Interviewer: The target is beta-L-arabinobiosidase (hypBA2): TNVDSASKSTTNVAKDADVTGTTYAEKDTNYPAKNAVDGKTVMESFWGTKGSENKTDTLNIKFKDGKQKIDDIRLYFYQSSSSQTISGYAEPANYKLEYQKDDGTWAPIADQVRTPNYAGANYNRIQFTPVETTTIRVTFTPQAGMAVGVKEIEAYNT

The starting antibody Fv, numbered sequentially along each chain, is: VH: QVQLVQSGAEVKKPGASVKVSCKAFGYTFTGHYLHWVRQAPGQGLEWVGWINPNSGGTNYAQKFQGRVTMTRDTSISTAYMELSRLRSDDTAVYYCARVRWGYDAFDIWGQGTMVTVSS VL: DIQMTQSPSSVSASVGDRVTIACRASQSISSYLNWYQQRPGKAPQLLIYAASSLQSGVPSRFSGSGSGTDFTLTINSLQPEDFATYYCQQSYYTPWTFGGGTKLEIK

Modelled complex:
């Protein structure tokens, strides 16, 4: 079977994605959703949910170049530390990863291998059976008393 | 073989506490959340809560908040659920169950522990 | 909390029949809907996850469909071992909640 090796690249297709539809994008102007797709994993460039009254918040990622084949997502979380001026953030208690099907409905991404299995404090790699989609979303359940900060989400075809 | 093995049946009086254990075999204990689900005789299934065995973090259904404590001992791959101030309507089979990542489904269940609360 | 309404509460059927069981969520749960089979005196066993995906080792006569709020479990060509109670369960929002169950009985 001819696997198209030209479609396997180091290109992050989530970079500069349209984040419209993110549930808490506009209530924290210092930590807007676009920070999660700007290509930066530094501490001060993250989407933050502090102040949200939602039980969960969803980061919505519509790829700028339309439909993409992906099999590898990377999530980078912000954590507050005792030495930081930005407090109240920790990795989520849970995250749900979905893709949008051609008919507009959402499905969980199949056959996920997560490294680590739980939401890791910093870097998380999720490998899965390839999907072709225009849009992914990630729904986060915060730890009790904490908010979720997403430094970056990346998507690849590896 | 992947399995969850629970402690034996308990009979308690109203006002007492019970602690049920759930020992994991055949997989990395800290790699999957464990949930507790109960079933009163002849009734349906009711979610009690979860524990993250890696961090110890918990999430309890509101109905049990203040009466339930979930803990674990990673050195022996064992989770615990303690329910205090028992009432007759806490009589149920208590199950532990493992969650499979990505789908958030209970793919492995313990055999259940019957807890009977009677005067 | 998400209410899961399961119907019917019981159904009487014969070996070889086709049975459908419905499950409705009080608000959208995407496709985070699971189905379990419970035989008398036993722990539940996972049949279907993510609305329509068949758990490993489960016979192909079981299938699931739906998304959003309305879901269906279908059992084609019932076998003697299929007479049990079936539960749907949502895992989208905490607290995770179950339907009331459907008892499938021999006619």
């Amino acid at each position: 079977t001819n696997v198209d090796s030209a479609s396997k690249s180091t290109t992050n297709v989530a970079k500069d994605a349209d984040v419209t539809g993110t549930t808490y994008a506009e209530k924290d102007t210092n930590y807007p959703a676009k920070n999660a797709v700007d290509g930066k994993t530094v501490m001060e460039s993250f989407w933050g949910t502090k102040g949200s009254e939602n039980k969960t918040d969803t980061l919505n990622i519509k790829f700028k170049d339309g439909k993409q084949k992906i099999d590898d997502i990377r999530l980078y979380f912000y954590q507050s530390s005792s030495s930081q001026t930005i407090s109240g953030y920790a990795e989520p208690a849970n995250y749900k990863l979905e893709y949008q099907k051609d008919d507009g409905t959402w499905a969980p991404i199949a056959d996920q291998v997560r490294t680590p299995n739980y939401a890791g404090a910093n870097y998380n790699r999720i490998q899965f059976t390839p999907v072709e989609t225009t849009t992914i979303r990630v729904t986060f359940t915060p730890q009790a008393g904490m908010a979720v900060g997403v430094k970056e989400i990346e998507a690849y075809n590896t | 073989q992947v399995q969850l093995v629970q402690s034996g049946a308990e009979v308690k009086k109203p006002g007492a506490s019970v602690k049920v254990s759930c020992k994991a075999f055949g997989y990395t204990f800290t790699g999957h959340y464990l949930h507790w689900v109960r079933q009163a005789p002849g009734q349906g299934l009711e979610w009690v809560g979860w524990i993250n065995p890696n961090s110890g973090g918990t999430n309890y259904a509101q109905k049990f908040q203040g009466r339930v404590t979930m803990t674990r001992d990673t050195s022996i791959s064992t989770a615990y659920m303690e329910l205090s101030r028992l009432r007759s309507d806490d009589t149920a089979v208590y199950y532990c169950a493992r969650v499979r990542w990505g789908y958030d489904a209970f793919d492995i269940w313990g055999q259940g522990t019957m807890v009977t609360v009677s005067s | 909390d998400i209410q899961m309404t399961q119907s019917p509460s019981s159904v009487s059927a014969s070996v070889g029949d086709r049975v459908t069981i419905a499950c409705r969520a009080s608000q959208s749960i995407s496709s985070y809907l699971n189905w379990y089979q419970q035989r008398p005196g036993k722990a539940p066993q996972l049949l279907i996850y993510a609305a329509s995906s068949l758990q490993s080792g489960v016979p192909s006569r079981f299938s699931g469909s739906g998304s959003g709020t309305d879901f269906t479990l279908t059992i084609n060509s019932l076998q003697p071992e299929d007479f049990a109670t079936y539960y749907c369960q949502q895992s989208y929002y905490t607290p995770w909640t179950f339907g009331g169950g459907t008892k499938l009985e021999i006619k």

Designer: All structures and binding effects here are computed, not measured.

Interviewer: Evaluate the effect of VH G57D with VL A50G and S53T on affinity.

Designer: Predicted affinity decreases sharply. Of these positions, only VL Ala50 originally reaches the target, grazing its Pro108. No reliable pose emerges afterwards, so contacts cannot explain the loss. The starting design remains the incumbent.

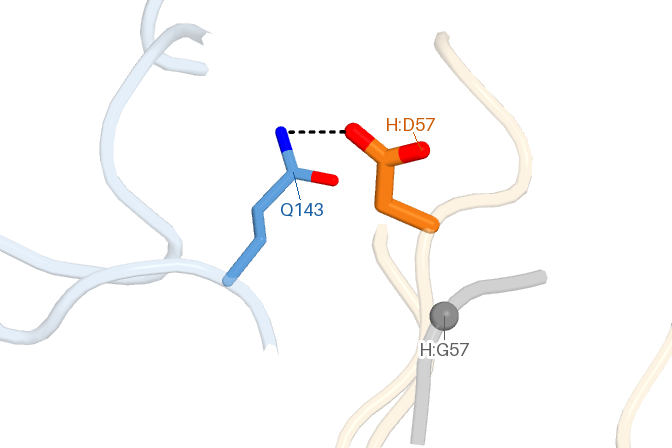
VH G57D with target Gln143, showing the old side chain gray, the new orange and the target blue. Only one of the repeated predictions is pictured each time, with dashes for its possible hydrogen bonds; only those that persist from model to model count as bonds in the text.

Interviewer: If we swap in VH W101N and VL S30I, does the binder hold on differently?

Designer: Yes, it is predicted to hold better, and becomes the incumbent. In CDR-H3, Trp101 lies against target Arg114 and Asn117, hydrogen-bonding to the latter's backbone. The smaller, polar asparagine bonds to Arg114's backbone instead. VL Ile30 gives up serine's bond to target Glu98, but VL Tyr32 supplies one as the pose shifts. Neither change can be credited alone.

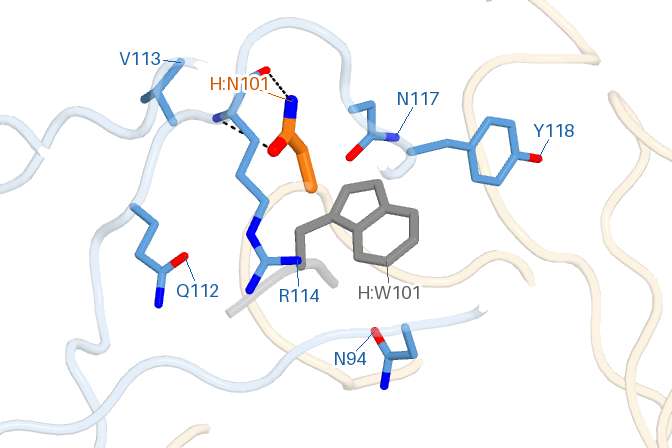
VH W101N with target Arg114 and Asn117.

Interviewer: State whether VH G57D and N101W with VL I30N are favourable for binding.

Designer: Strongly unfavourable, by prediction. VH Asn101, which bonds to target Arg114, is gone, as is the VL isoleucine brushing target Trp106 and Pro108. Without a dependable pose, the cause stays unclear.

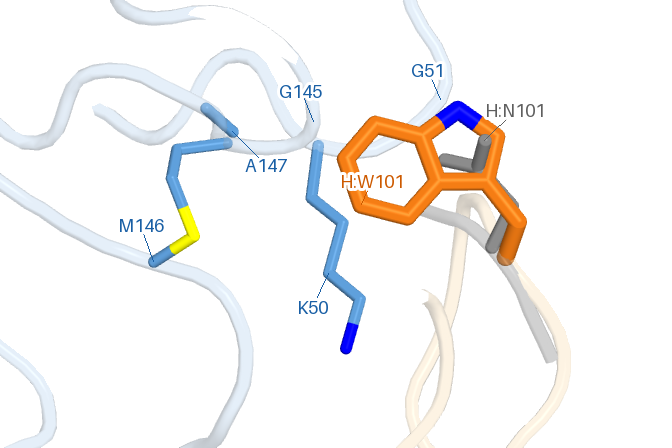
VH N101W with target Lys50 and Met146, the old binder overlaid on the new pose.

Interviewer: Assume VH N101H alone is introduced. Is binding predicted to drop?

Designer: Yes, it is predicted to drop steeply. Histidine's ring may be unable to reproduce asparagine's bond to the target's Arg114 backbone, though there is no trustworthy pose to check.

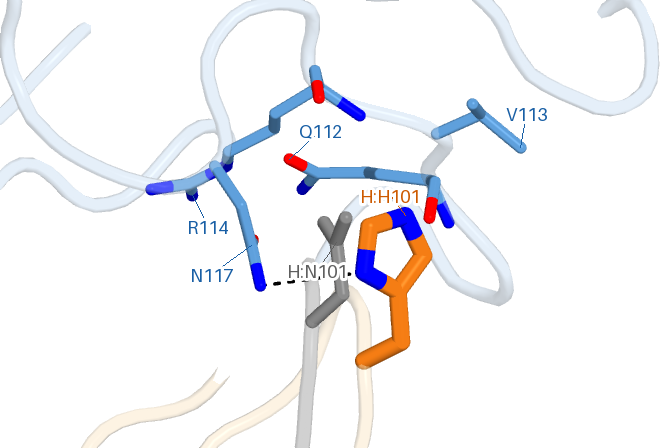
VH N101H with target Arg114 and Asn117.

Interviewer: Do VH G57D and N101W with VL I30R reduce affinity?

Designer: Yes, computed affinity falls greatly. This design replaces the hydrogen-bonding VH Asn101 and adds charges where contact is faint or absent. Its pose is too uncertain to assign blame.

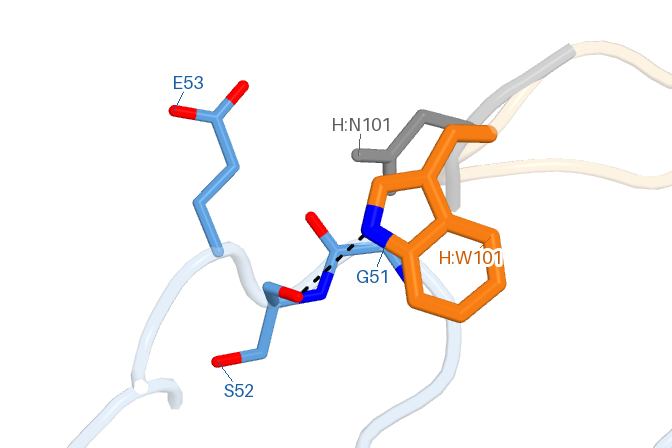
VH N101W with target Gly51, Ser52 and Glu53, the old binder overlaid on the new pose.

Interviewer: Is binding gained or reduced with VL Y93T?

Designer: Gained, in the prediction, making this the incumbent. Tyr93 in CDR-L3 only skims target Lys55 and Thr56, and threonine makes no lasting contact. No new interaction explains the gain; perhaps a bulky ring doing so little is a burden.

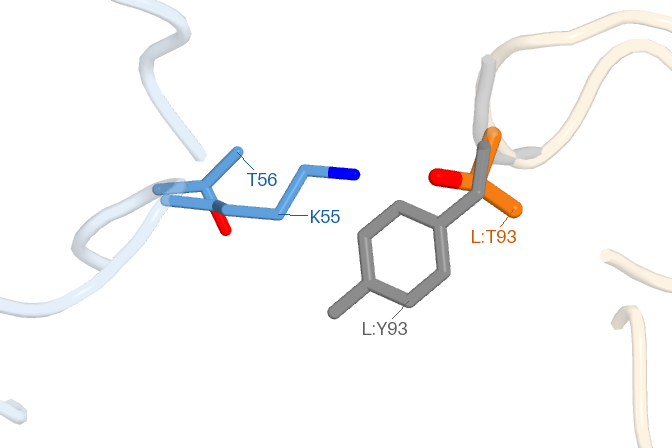
VL Y93T with target Lys55 and Thr56.

Interviewer: Evaluate the effect of VH N101W with VL Y92W and W96Y.

Designer: No discernible effect on predicted affinity, so the incumbent stays. VL Trp92 covers target Lys96, Glu98 and Thr139, while VL Tyr96 adds hydrogen bonds to target Asn94 and Lys96. VH Trp101 rests on target Asn117 and Tyr118 but lacks asparagine's hydrogen bonds. Gains and losses may cancel.

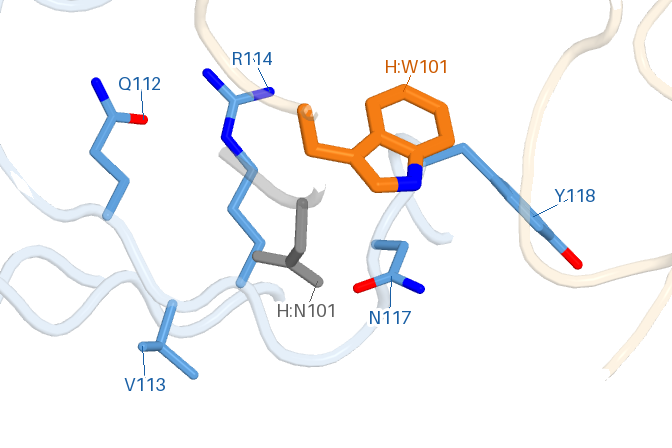
VH N101W with target Arg114, Asn117 and Tyr118.

Interviewer: If we swap in VH Y33F and N52H, does the hold differ?

Designer: Yes, the modelled hold is far weaker. In CDR-H1, Phe33 still touches target Ala93 but lacks the hydroxyl to bond with its backbone. In CDR-H2, His52 makes only glancing contacts, and Asn54 leaves target Tyr118. Two bonds to target Asn117 also vanish. The missing hydroxyl is a plausible cause, but it is not isolated.

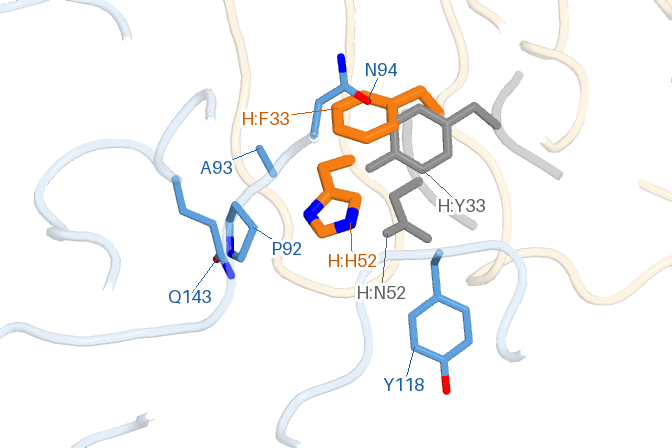
VH Y33F and N52H with target Ala93, Asn94 and Tyr118.

Interviewer: State whether VH R100Y with VL Q27E and Y92W is favourable.

Designer: It is predicted to be unfavourable. VL Trp92 lies against target Lys96 and Thr139, and VL position 27 stays out of contact. VH Tyr100, replacing a loosely engaged arginine, settles on target Asn117, while VH Asn101 loses its bonds to target Arg114 and Asn117. The new ring may disturb its neighbour.

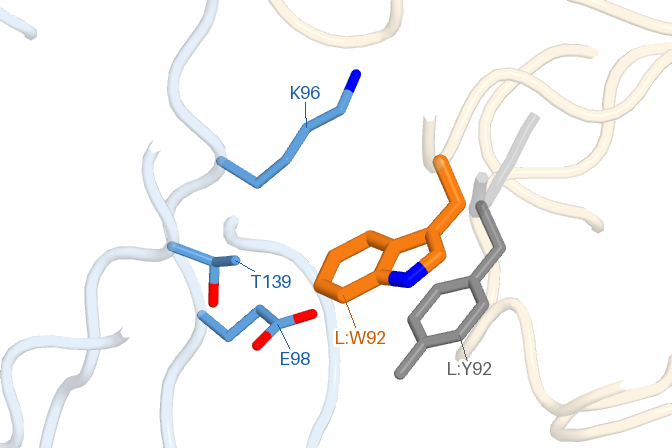
VL Y92W with target Lys96, Glu98 and Thr139.

Interviewer: Assume VH H32F and VL S53E are introduced. Does binding drop?

Designer: No, it is predicted to stay level, and neither is kept. Faint contacts become closer ones, VH Phe32 with target Asn117 and VL Glu53 with target Ala110. Losing VL Tyr49's hydrogen bond to target Asp111 may offset that.

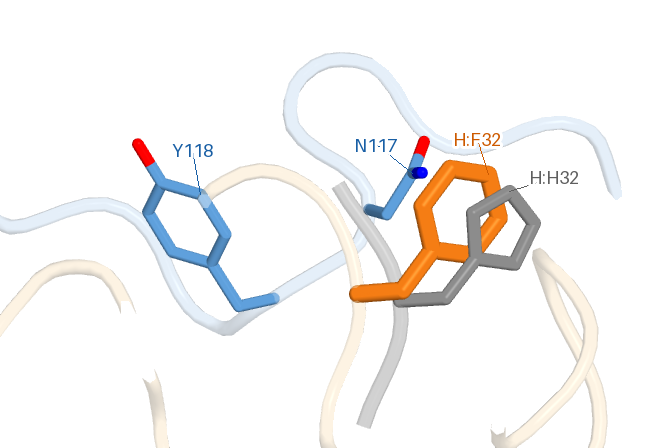
VH H32F with target Asn117 and Tyr118.

Interviewer: Does VL T94Y reduce affinity?

Designer: No, computed affinity seems steady. Threonine just grazes target Lys55; tyrosine bonds to it through the backbone and lies across target Asn94 and Thr141. However, VL Ile30 loses its packing against target Trp106. The incumbent stands.

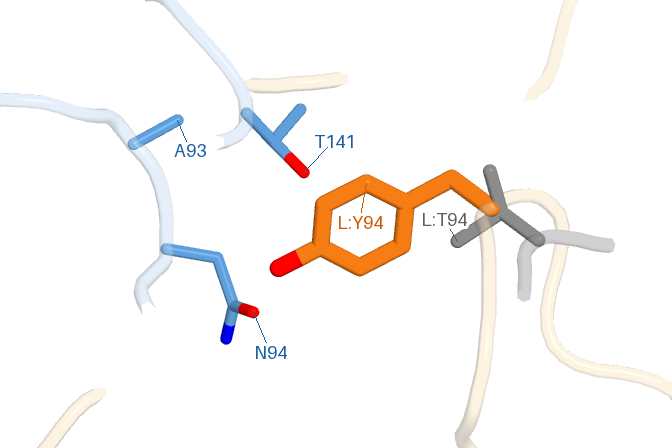
VL T94Y with target Asn94 and Thr141.

Interviewer: Is binding gained or reduced with VL Y92W and T94Y together?

Designer: Slightly gained, by prediction, giving a new incumbent. VL Trp92 rests on target Lys96 and Thr139, where tyrosine only brushes the lysine. VL Tyr94 makes the contacts just described, plus a hydrogen bond to target Asn94. Broad rings may suit these exposed strands, though Y92W never appears alone.

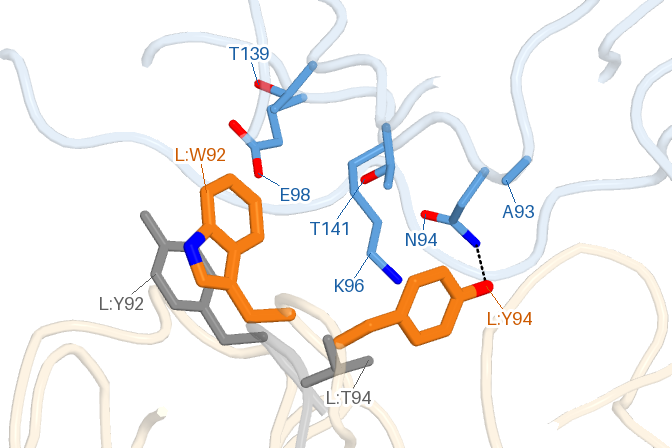
VL T94Y and Y92W with target Asn94, Lys96, Thr139 and Thr141.

Interviewer: Evaluate the effect of VH N101H on this incumbent.

Designer: Predicted affinity decreases. Histidine sits against target Asn117 and Tyr118 without asparagine's bond to the Arg114 backbone, and VH His32 loses its bond to target Asn117. New bonds elsewhere apparently do not compensate.

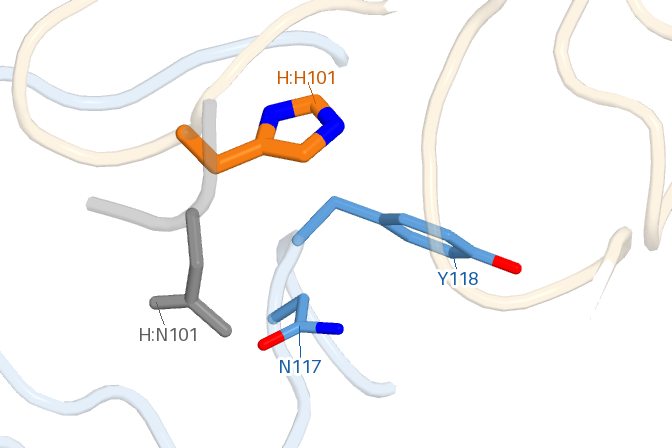
VH N101H with target Asn117 and Tyr118, the old binder overlaid on the new pose.

Interviewer: If we swap in VH G57N and N101W, is the hold different?

Designer: Yes, it is expected to be much weaker, with no credible pose. VH Asn101's bond to the target backbone is forfeited. VH Gly57 has no stable contact, but may permit a CDR-H2 shape that other residues resist.

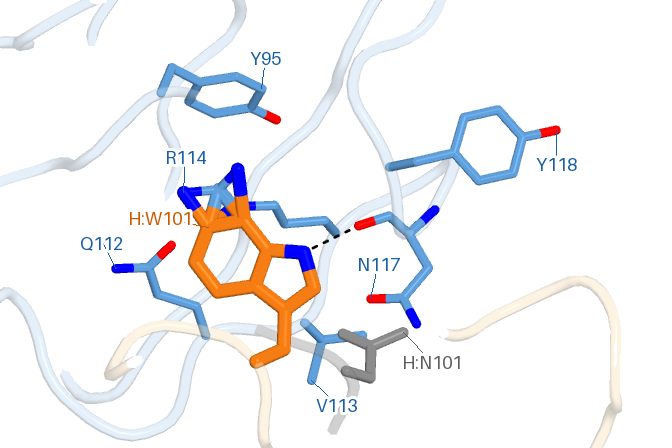
VH N101W with target Arg114, Asn117 and Tyr118.

Interviewer: State whether VH R100Q is favourable or unfavourable.

Designer: Unfavourable, as modelled. Arginine lightly touches target Asp111 and Asn117, whereas glutamine engages neither. VH Asn101 also trades its bond to target Arg114 for one to Asn117. Arginine may help through attraction to the aspartate or by positioning CDR-H3.

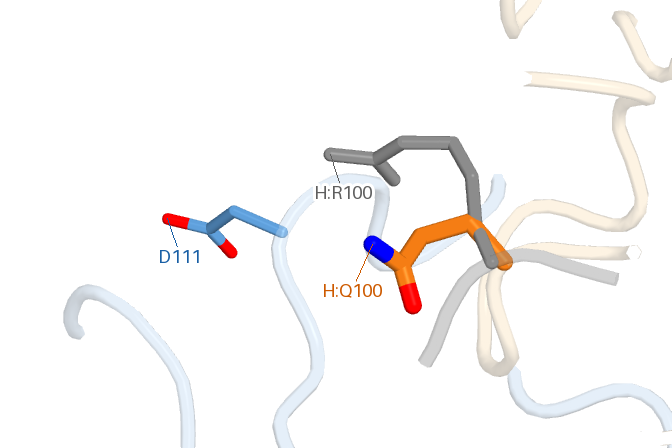
VH R100Q with target Asp111.

Interviewer: Which design is best overall?

Designer: The one carrying VH W101N and VL S30I, Y92W, Y93T and T94Y. It has a confidently modelled interface and is predicted to bind far better than the start: VH: QVQLVQSGAEVKKPGASVKVSCKAFGYTFTGHYLHWVRQAPGQGLEWVGWINPNSGGTNYAQKFQGRVTMTRDTSISTAYMELSRLRSDDTAVYYCARVRNGYDAFDIWGQGTMVTVSS VL: DIQMTQSPSSVSASVGDRVTIACRASQSIISYLNWYQQRPGKAPQLLIYAASSLQSGVPSRFSGSGSGTDFTLTINSLQPEDFATYYCQQSWTYPWTFGGGTKLEIK

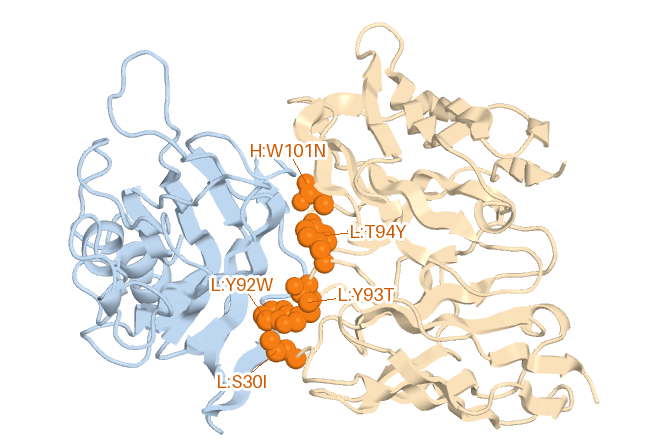
The final complex, with the target pale blue, the binder pale orange and changed side chains as orange spheres.

Interviewer: What does this target want from a binder?

Designer: The predictions favour hydrogen bonds to its backbone: a compact amide at VH 101 for target Arg114, and tyrosine at VH 33 for target Ala93 and Ala119. Nearby, VH His32 bonds to target Asn117, while VH Asn52 and Asn54 meet target Tyr118.

On the strands, they favour surrounding target Lys96 with a salt bridge from VH Asp104 and the rings of VL Tyr32 and Trp92. Pairing that tryptophan with VL Tyr94 adds a little, and threonine is preferred to tyrosine between them.

They argue against histidine at VH 101, and tryptophan there breaks even only alongside CDR-L3 changes. They also discourage replacing VH Arg100 and, on evidence from combined changes only, VH Gly57, Tyr33 or Asn52. Extra contacts alone do not assure better predicted binding, especially when existing hydrogen bonds are lost.